Engineer: The target is a transcription factor zinc-finger domain-containing protein from unclassified Elusimicrobiota, possibly just one domain of it.

Target sequence: MAHCPKCRVIELEEFDSEKGIKLDQCPECGGRWFDMGELEKSSAHPEKVAQAKIDGPLRPRETDRNCPRCDRAMLNAGFISEFLRADLCQDGHGLWLDKHELHLVDKLLAE

Starting nanobody, numbered sequentially along the chain: EVQLVESGGGLVQAGESLRLSCAASGSISSAIEIGWYRQPPGKQREGVAAIFSIGLKRYAESVKGRFAISKANAKNTVYLQMNSLRPEDTAVYYCKVQVRMVNYWGQGTQVTVSS

A model of the two together, with the target as the first chain:
């Protein structure tokens, strides 16, 4: 069972997104985990999302939050914008978004 | 295509204020992010402040409480009010607009803060 990177002891809950993609969300803090490729599949424009991720981690910082797949420390960084922060698994398993980032990301992915 | 022109930069003393303006050639009402970035001498460009399409404003930690970003959609203009300026705020300041995952940048305006 995967644990929330923010709340640590809270298990992530799987849910079905509107696009039929199974995503993981923390029931306590509301943050969301996207496995590799899931952010792109959630987008109306997956090629544009892939290009933004290729532009790379913006202003990266070390964090004490661990990847829910491999339990290694992640990298906190901007993606798309340096003001839009995510925790990135350095082994490429996926990324974590806090609740307050999700509203903006959901809008970006729909457009 | 969006073209951006910054203005309002200059030389000021520490503790003084400046207001930067960025005029856009196209509508910025659909922009996902509108922001200000700066490049200090000999350093990489860094984010200063941004407004996102949902109305959320974000600031670099070093400028919180001193700088304020705003926009006037009817004028296609974004502003940066810079108060309590410090020598470390010296930089070329750039306006940025992101539309449909494409970033548009202005050419920059110099801000120099003397001690």
């Amino acid at each position: 069972m995967a644990h929330c990177p923010k709340c640590r002891v809270i298990e992530l809950e799987e849910f079905d997104s509107e696009k039929g993609i199974k995503l993981d969300q923390c029931p306590e803090c509301g943050g969301r985990w996207f496995d590799m490729g899931e952010l792109e599949k959630s987008s109306a424009h997956p090629e544009k999302v892939a290009q933004a991720k290729i532009d790379g981690p913006l202003r990266p910082r070390e964090t004490d939050r661990n990847c829910p797949r491999c339990d290694r420390a992640m990298l906190n960084a901007g993606f798309i914008s340096e003001f839009l922060r995510a925790d990135l698994c350095q082994d490429g398993h996926g990324l974590w978004l806090d609740k307050h980032e999700l509203h903006l990301v959901d809008k970006l992915l729909a457009e | 295509e969006v073209q951006l022109v910054e203005s309002g930069g200059g030389l000021v003393q520490a503790g003084e204020s400046l207001r930067l303006s960025c005029a856009a050639s196209g509508s910025i009402s659909s922009a996902i992010e509108i922001g200000w970035y700066r490049q200090p001498p000999g350093k990489q460009r860094e984010g200063v402040a941004a407004i996102f399409s949902i109305g959320l404003k974000r600031y670099a930690e070093s400028v919180k409480g001193r700088f304020a970003i705003s926009k006037a959609n009817a004028k296609n203009t974004v502003y940066l009010q810079m108060n309590s300026l410090r020598p470390e705020d010296t930089a070329v300041y750039y306006c940025k607009v992101q539309v449909r995952m494409v970033n548009y940048w202005g050419q920059g305006t110099q801000v120099t803060v003397s001690s």

Analyst: All structures and binding effects here are computed predictions, not experimental findings.

Engineer: The first variant combines S53I and M101L. Binder Ser53 grazes target Lys107, and binder Met101 rests against target Lys48. Would predicted binding be better or worse?

Analyst: Worse. No reliable pose emerges, so contacts can't explain the drop or assign it to either edit. The starting design remains our template.

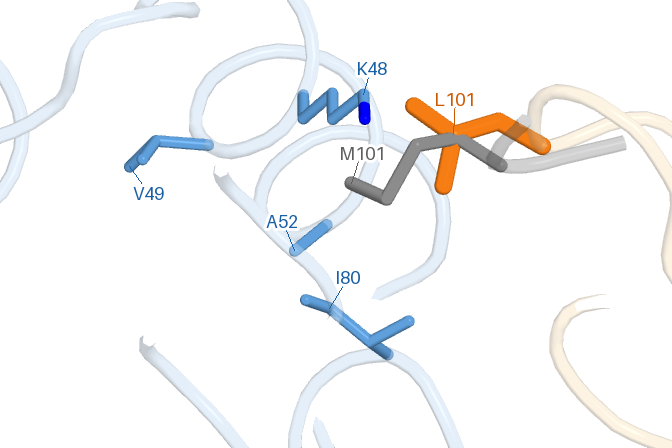
M101L near target Lys48, Val49 and Ile80, with the old side chain gray, the new one orange and target residues blue. Only one of the repeated predictions is pictured each time, with dashes for its possible hydrogen bonds; some don't hold up in repeat predictions, and the text doesn't count them.

Engineer: Do F52L and S53R cost us predicted binding? Binder Phe52 lies against target Ser81, Phe83 and Leu104, while Ser53 skims the target's Lys107.

Analyst: Yes, binding is lost in the model, and the pose is uncertain. Losing the aromatic ring or putting arginine near a lysine could each hurt.

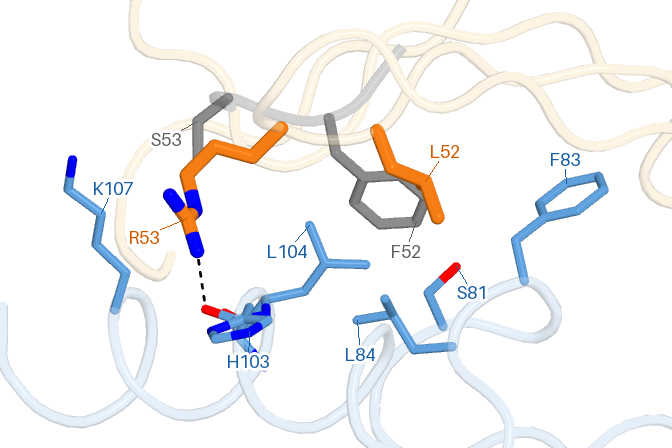
F52L and S53R near target Phe83, Leu104 and Lys107.

Engineer: Could A50M with F52L tighten the modelled hold? Binder Ala50 and Phe52 both contact target Phe83.

Analyst: No, a looser hold is predicted, without a dependable pose. Methionine may crowd Phe83, though both Leu52 variants falling behind also casts suspicion on leucine.

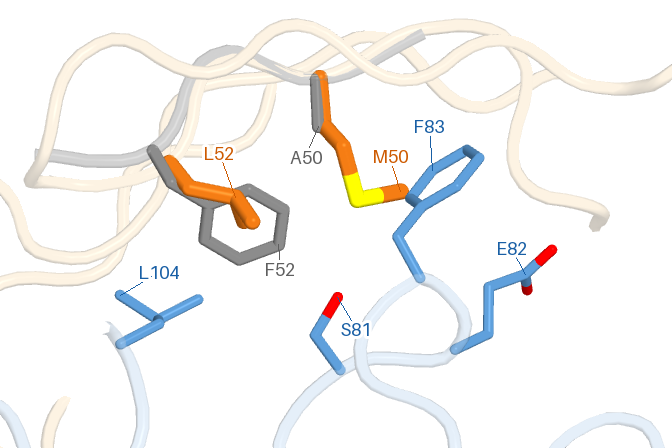
A50M and F52L laid onto the template's pose, near target Phe83 and Leu104.

Engineer: Binder Ile32 in CDR1 touches target Leu108, and Met101 in CDR3 touches target Lys48. Where does I32F with M101L stand in predicted binding?

Analyst: Ahead of the template, so it takes over. Phe32 covers target Leu104 as well as Leu108, and Leu101 reaches target Lys48, Ile80 and Leu108. Broader hydrophobic packing probably helps, though neither edit can take sole credit.

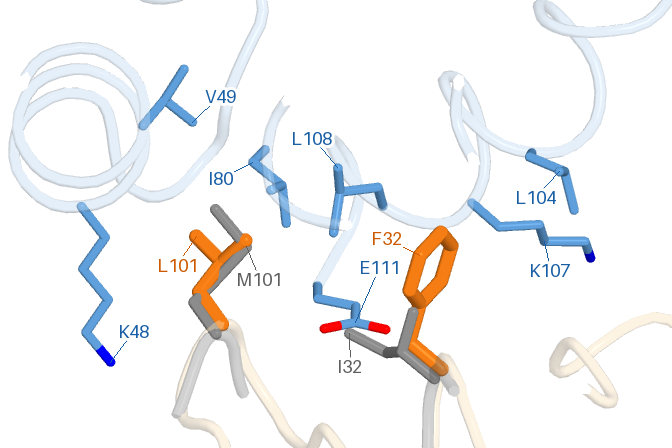
I32F and M101L near target Lys48, Ile80, Leu104 and Leu108.

Engineer: Binder Tyr59 brushes target Phe83, and binder Val99 has no lasting contact. After Y59F and V99A, is predicted binding up, down or flat?

Analyst: Flat, so the template stays. Phe59 still brushes Phe83 and Ala99 stays clear, suggesting that neither the hydroxyl nor the valine contributes much.

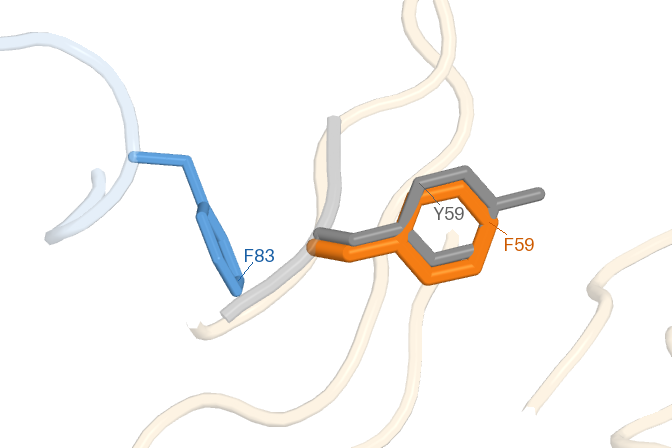
Y59F beside target Phe83.

Engineer: Summarise the predicted effect of F52Y with R58T. Binder Phe52 contacts target Phe83 and Leu104. Binder Arg58 lies against Phe83, hydrogen-bonds to its backbone and forms a salt bridge with target Glu101.

Analyst: Greatly reduced binding is predicted, with no trustworthy pose. Threonine lacks arginine's reach and charge, a plausible cause, although Tyr52 could contribute.

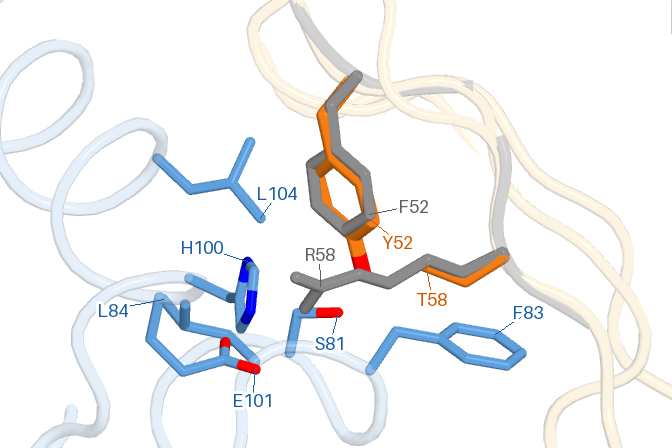
F52Y and R58T laid onto the template's pose, near target Phe83, Glu101 and Leu104.

Engineer: Would F32Y with R58I make modelled binding better or worse? Binder Phe32 covers target Leu104 and Leu108, and Arg58 engages target Phe83 and Glu101.

Analyst: Much worse, and the pose is unresolved. Isoleucine can supply neither the side-chain hydrogen bond nor the salt bridge. Both replacements implicate Arg58, but a hydroxyl among leucines might also hurt.

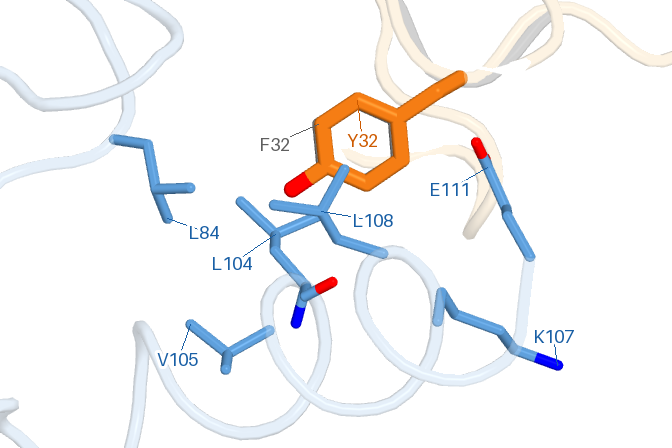
F32Y laid onto the template's pose, near target Leu104 and Leu108.

Engineer: Do F52Y and R100Q cost any predicted binding? Binder Phe52 sits on target Phe83 and Leu104, and binder Arg100 grazes target Lys48.

Analyst: No cost; predicted binding holds and the template stays. Tyr52 keeps both contacts and hydrogen-bonds to target Ser81. Gln100 still grazes Lys48, and binder Leu101 picks up target Val49. Tyrosine seems tolerable here, which points to R58T in the earlier pairing.

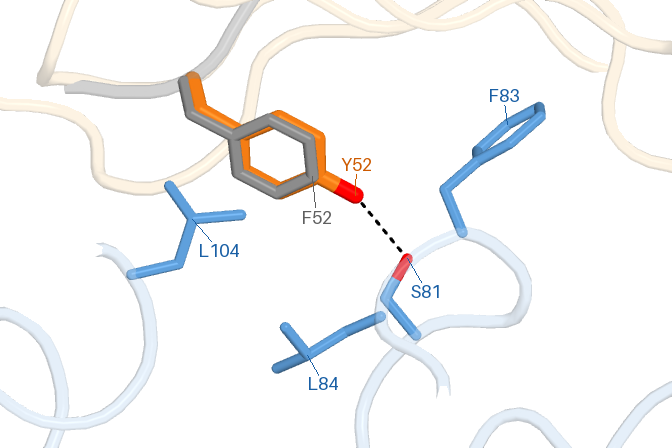
F52Y near target Ser81, Phe83 and Leu104.

Engineer: Binder Val99 makes no consistent contact. Could V99R tighten the predicted hold?

Analyst: No, the modelled hold stays similar, and we keep the template. Arg99 only brushes target Glu111, while binder Ile54 loses its packing against target Lys107. The charge is probably too peripheral to help.

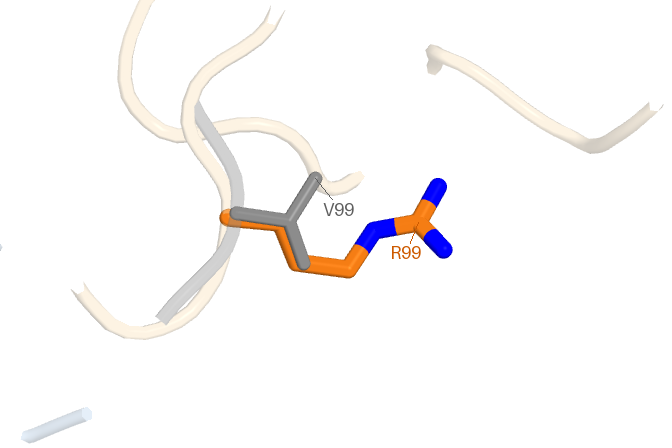
V99R, with no target residue close enough to draw.

Engineer: In CDR2, Ser53 skims target Lys107, and Ile54 lies along target His103, Leu104 and Lys107. Where does S53I with I54T stand in modelled binding?

Analyst: Ahead, and it becomes the template. Ile53 packs against Lys107 and Thr54 keeps its predecessor's contacts, though binder Leu56 loses its packing on Leu104. Isoleucine may suit the lysine's hydrocarbon stem. Since S53I fell behind in the first variant, its value may depend on a smaller neighbour or on the edits since adopted.

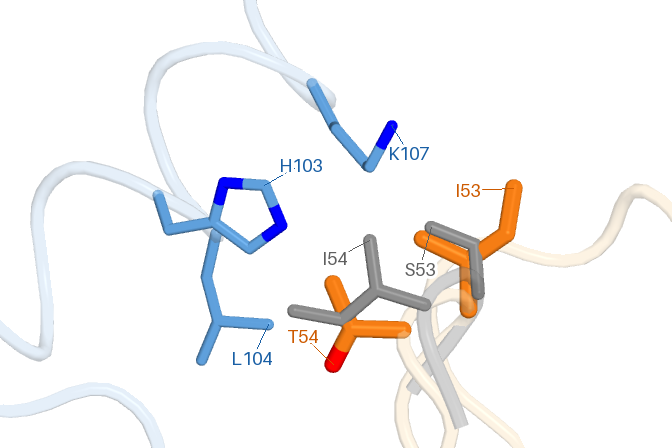
S53I and I54T near target His103, Leu104 and Lys107.

Engineer: Binder Glu33 hydrogen-bonds to target Ser81, and Thr54 contacts target His103, Leu104 and Lys107. With E33G and T54A, is predicted binding up, down or flat?

Analyst: Sharply down, with no credible pose. Glycine removes the hydrogen-bonding side chain, and alanine offers the helix less surface. Either could be responsible.

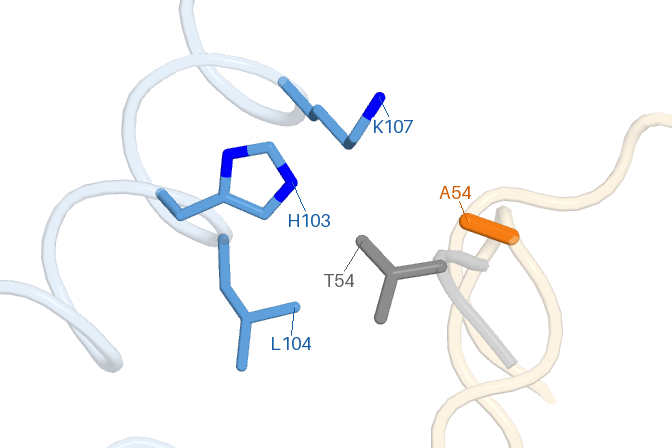
T54A near target His103, Leu104 and Lys107.

Engineer: Summarise the expected effect of A50Y with I53D. Binder Ala50 meets target Phe83, and Ile53 meets target Lys107.

Analyst: Strongly reduced binding is expected, and the model can't settle on a pose. Tyrosine may be too bulky beside Phe83, as methionine may have been. Aspartate could pair with the lysine, but gives up hydrophobic surface.

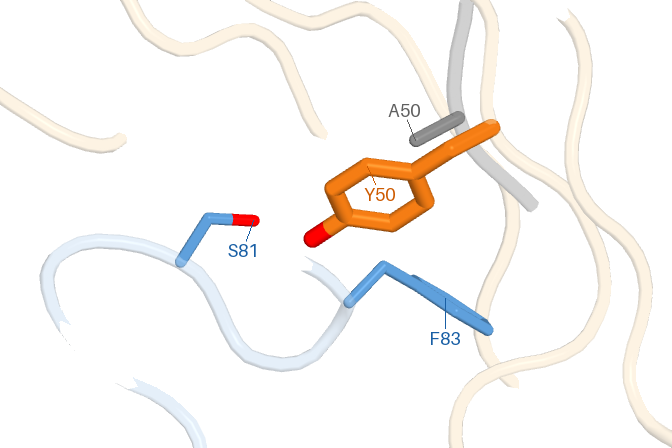
A50Y near target Ser81 and Phe83.

Engineer: In this template, Phe32 contacts target Leu84, Leu104 and Leu108, and Leu101 contacts target Lys48, Val49 and Leu108. Would F32I with L101I make predicted binding better or worse?

Analyst: Far worse, with no reliable pose. Both residues remain hydrophobic, so shape probably matters: Ile32 lacks the ring's breadth, and Ile101 branches closer to the backbone than leucine does.

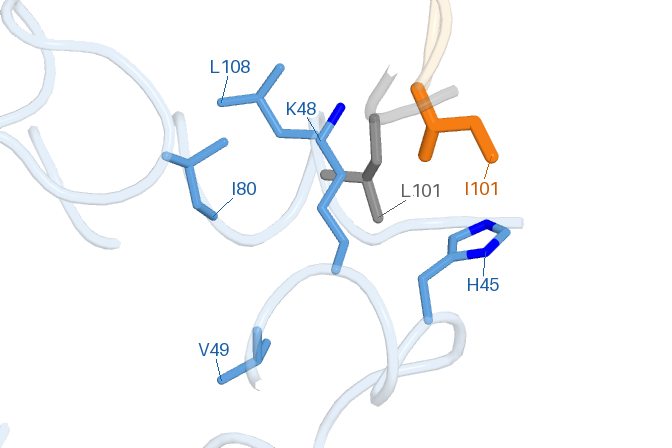
L101I near target Lys48, Val49, Ile80 and Leu108.

Engineer: Gln98 in CDR3 lightly touches target Ile80 and Leu108. Does Q98L cost us predicted binding?

Analyst: No, it gains binding in the model and becomes the template. Leu98 still touches them only lightly, but binder Phe32 gains packing against target Lys107, and binder Tyr37 against target Phe83. Leucine may suit these nonpolar surroundings and settle its neighbours, although its own contacts don't explain the gain.

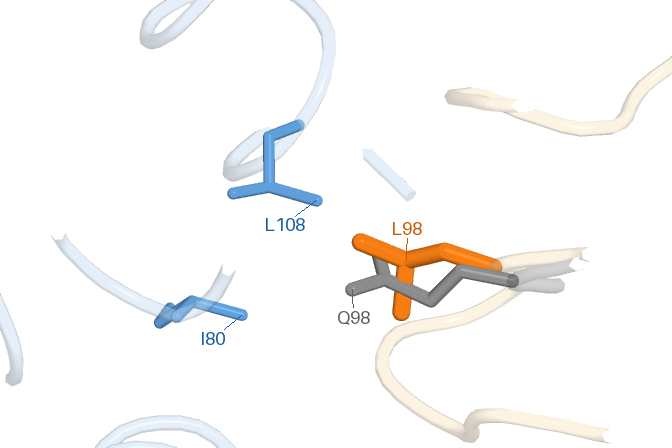
Q98L near target Ile80 and Leu108.

Engineer: Could F52Y with T54S tighten the modelled hold? Binder Phe52 contacts target Phe83 and Leu104, and Thr54 contacts target His103, Leu104 and Lys107.

Analyst: No, a much looser hold is predicted. Tyr52 keeps only Leu104, Ser54 merely grazes it, and binder Phe32 loses Lys107. Tyrosine was tolerated on an earlier template, so threonine's lost methyl group is the likelier cause, though it isn't isolated.

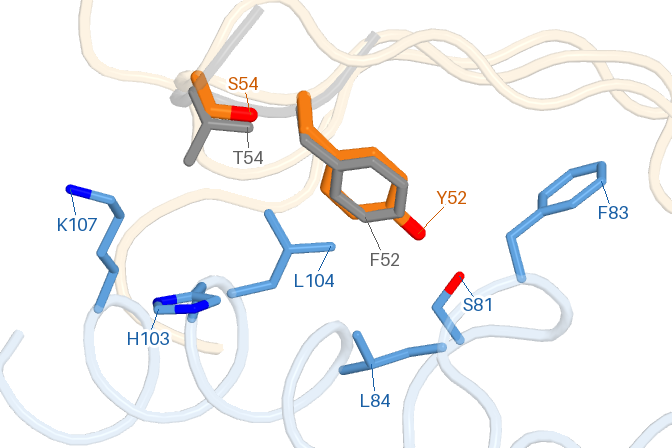
F52Y and T54S near target Phe83, His103, Leu104 and Lys107.

Engineer: Binder Tyr59 has only a glancing contact with target Phe83. Where does Y59A stand in predicted binding?

Analyst: Level with the template, which stays. Ala59 keeps that faint contact, so the ring appears dispensable for predicted binding.

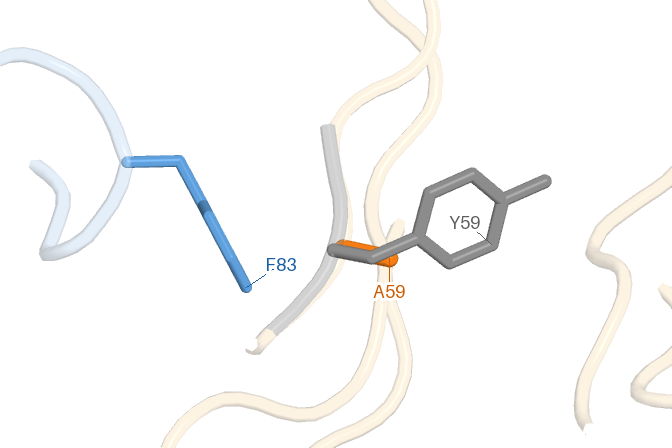
Y59A beside target Phe83.

Engineer: Binder Leu56 skims target Leu104, and Val99 now skims target Glu111. After L56T and V99R, is predicted binding up, down or flat?

Analyst: Flat, leaving the template in place. Thr56 has no stable contact, and Arg99 just brushes Glu111. Binder Leu101 gains target Ile80, while Phe32 loses target Lys107. Both edited positions seem marginal.

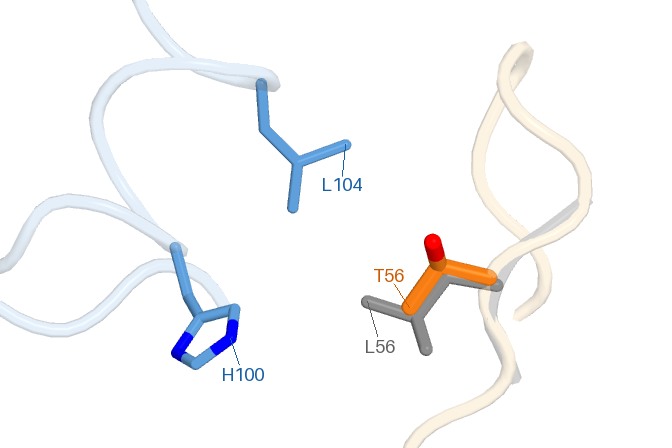
L56T near target His100 and Leu104.

Engineer: Summarise the predicted effect of S30T with I34V. Binder Ser30 grazes target Glu111, and binder Ile34 has no persistent contact.

Analyst: Computed binding is essentially unaltered, so the template stays. The new residues behave like the old, although binder Thr54 loses target His103. These conservative edits probably lie too far from the main contacts to matter.

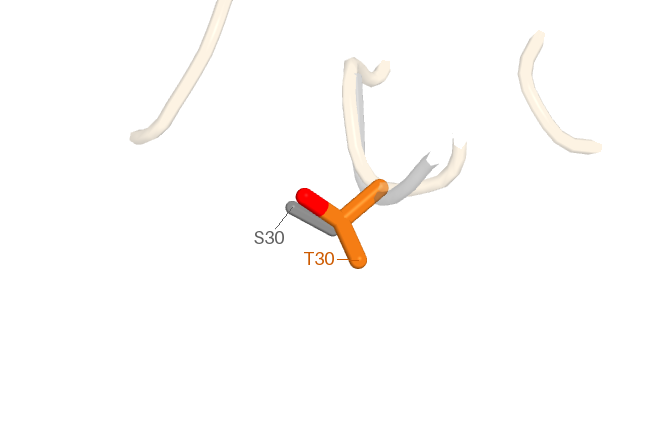
S30T, with no target residue close enough to draw.

Engineer: Which design stands best overall?

Analyst: The template carrying I32F, S53I, I54T, Q98L and M101L. It is predicted to bind far better than the start, with a confidently modelled interface.

Its sequence is: EVQLVESGGGLVQAGESLRLSCAASGSISSAFEIGWYRQPPGKQREGVAAIFITGLKRYAESVKGRFAISKANAKNTVYLQMNSLRPEDTAVYYCKVLVRLVNYWGQGTQVTVSS

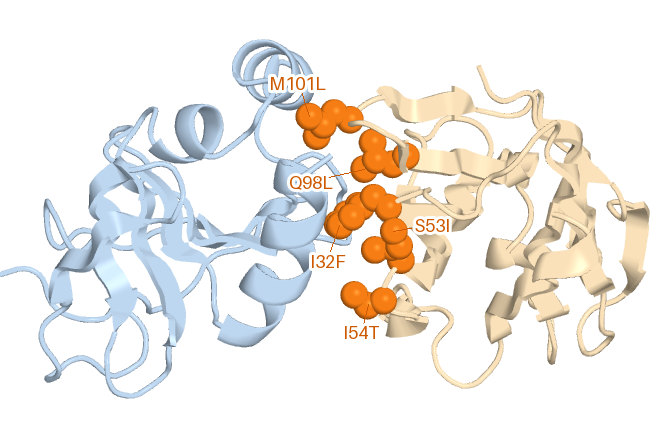
The whole final complex, with the target pale blue, the binder pale orange and side chains that differ from the start as orange spheres.

Engineer: What does this target want from a binder?

Analyst: The predictions favor well-fitted hydrophobic cover for the target helix carrying His103, Leu104, Lys107 and Leu108. On the binder, that means phenylalanine at 32, leucine at 98 and 101, and isoleucine at 53 paired with a beta-branched threonine at 54.

Around target Phe83, they favor a small residue at binder position 50, an aromatic ring at 52, and Arg58, which also pairs with target Glu101. Binder Glu33 hydrogen-bonds to target Ser81. The framework contributes too, though it was never varied: Tyr37 packs against target Glu82 and Phe83, Gly47 makes a backbone hydrogen bond to Glu82, and Glu46 pairs with target Arg59.

The predictions argue against replacing Arg58, enlarging Ala50, losing the ring at 32 or 52, or shrinking Thr54. Glycine at 33, aspartate or arginine at 53, and isoleucine at 101 are also suspect. All these warnings come from paired edits, so individual blame is uncertain. Binder positions 30, 34, 56, 59, 99 and 100 accept the changes tried with little predicted effect.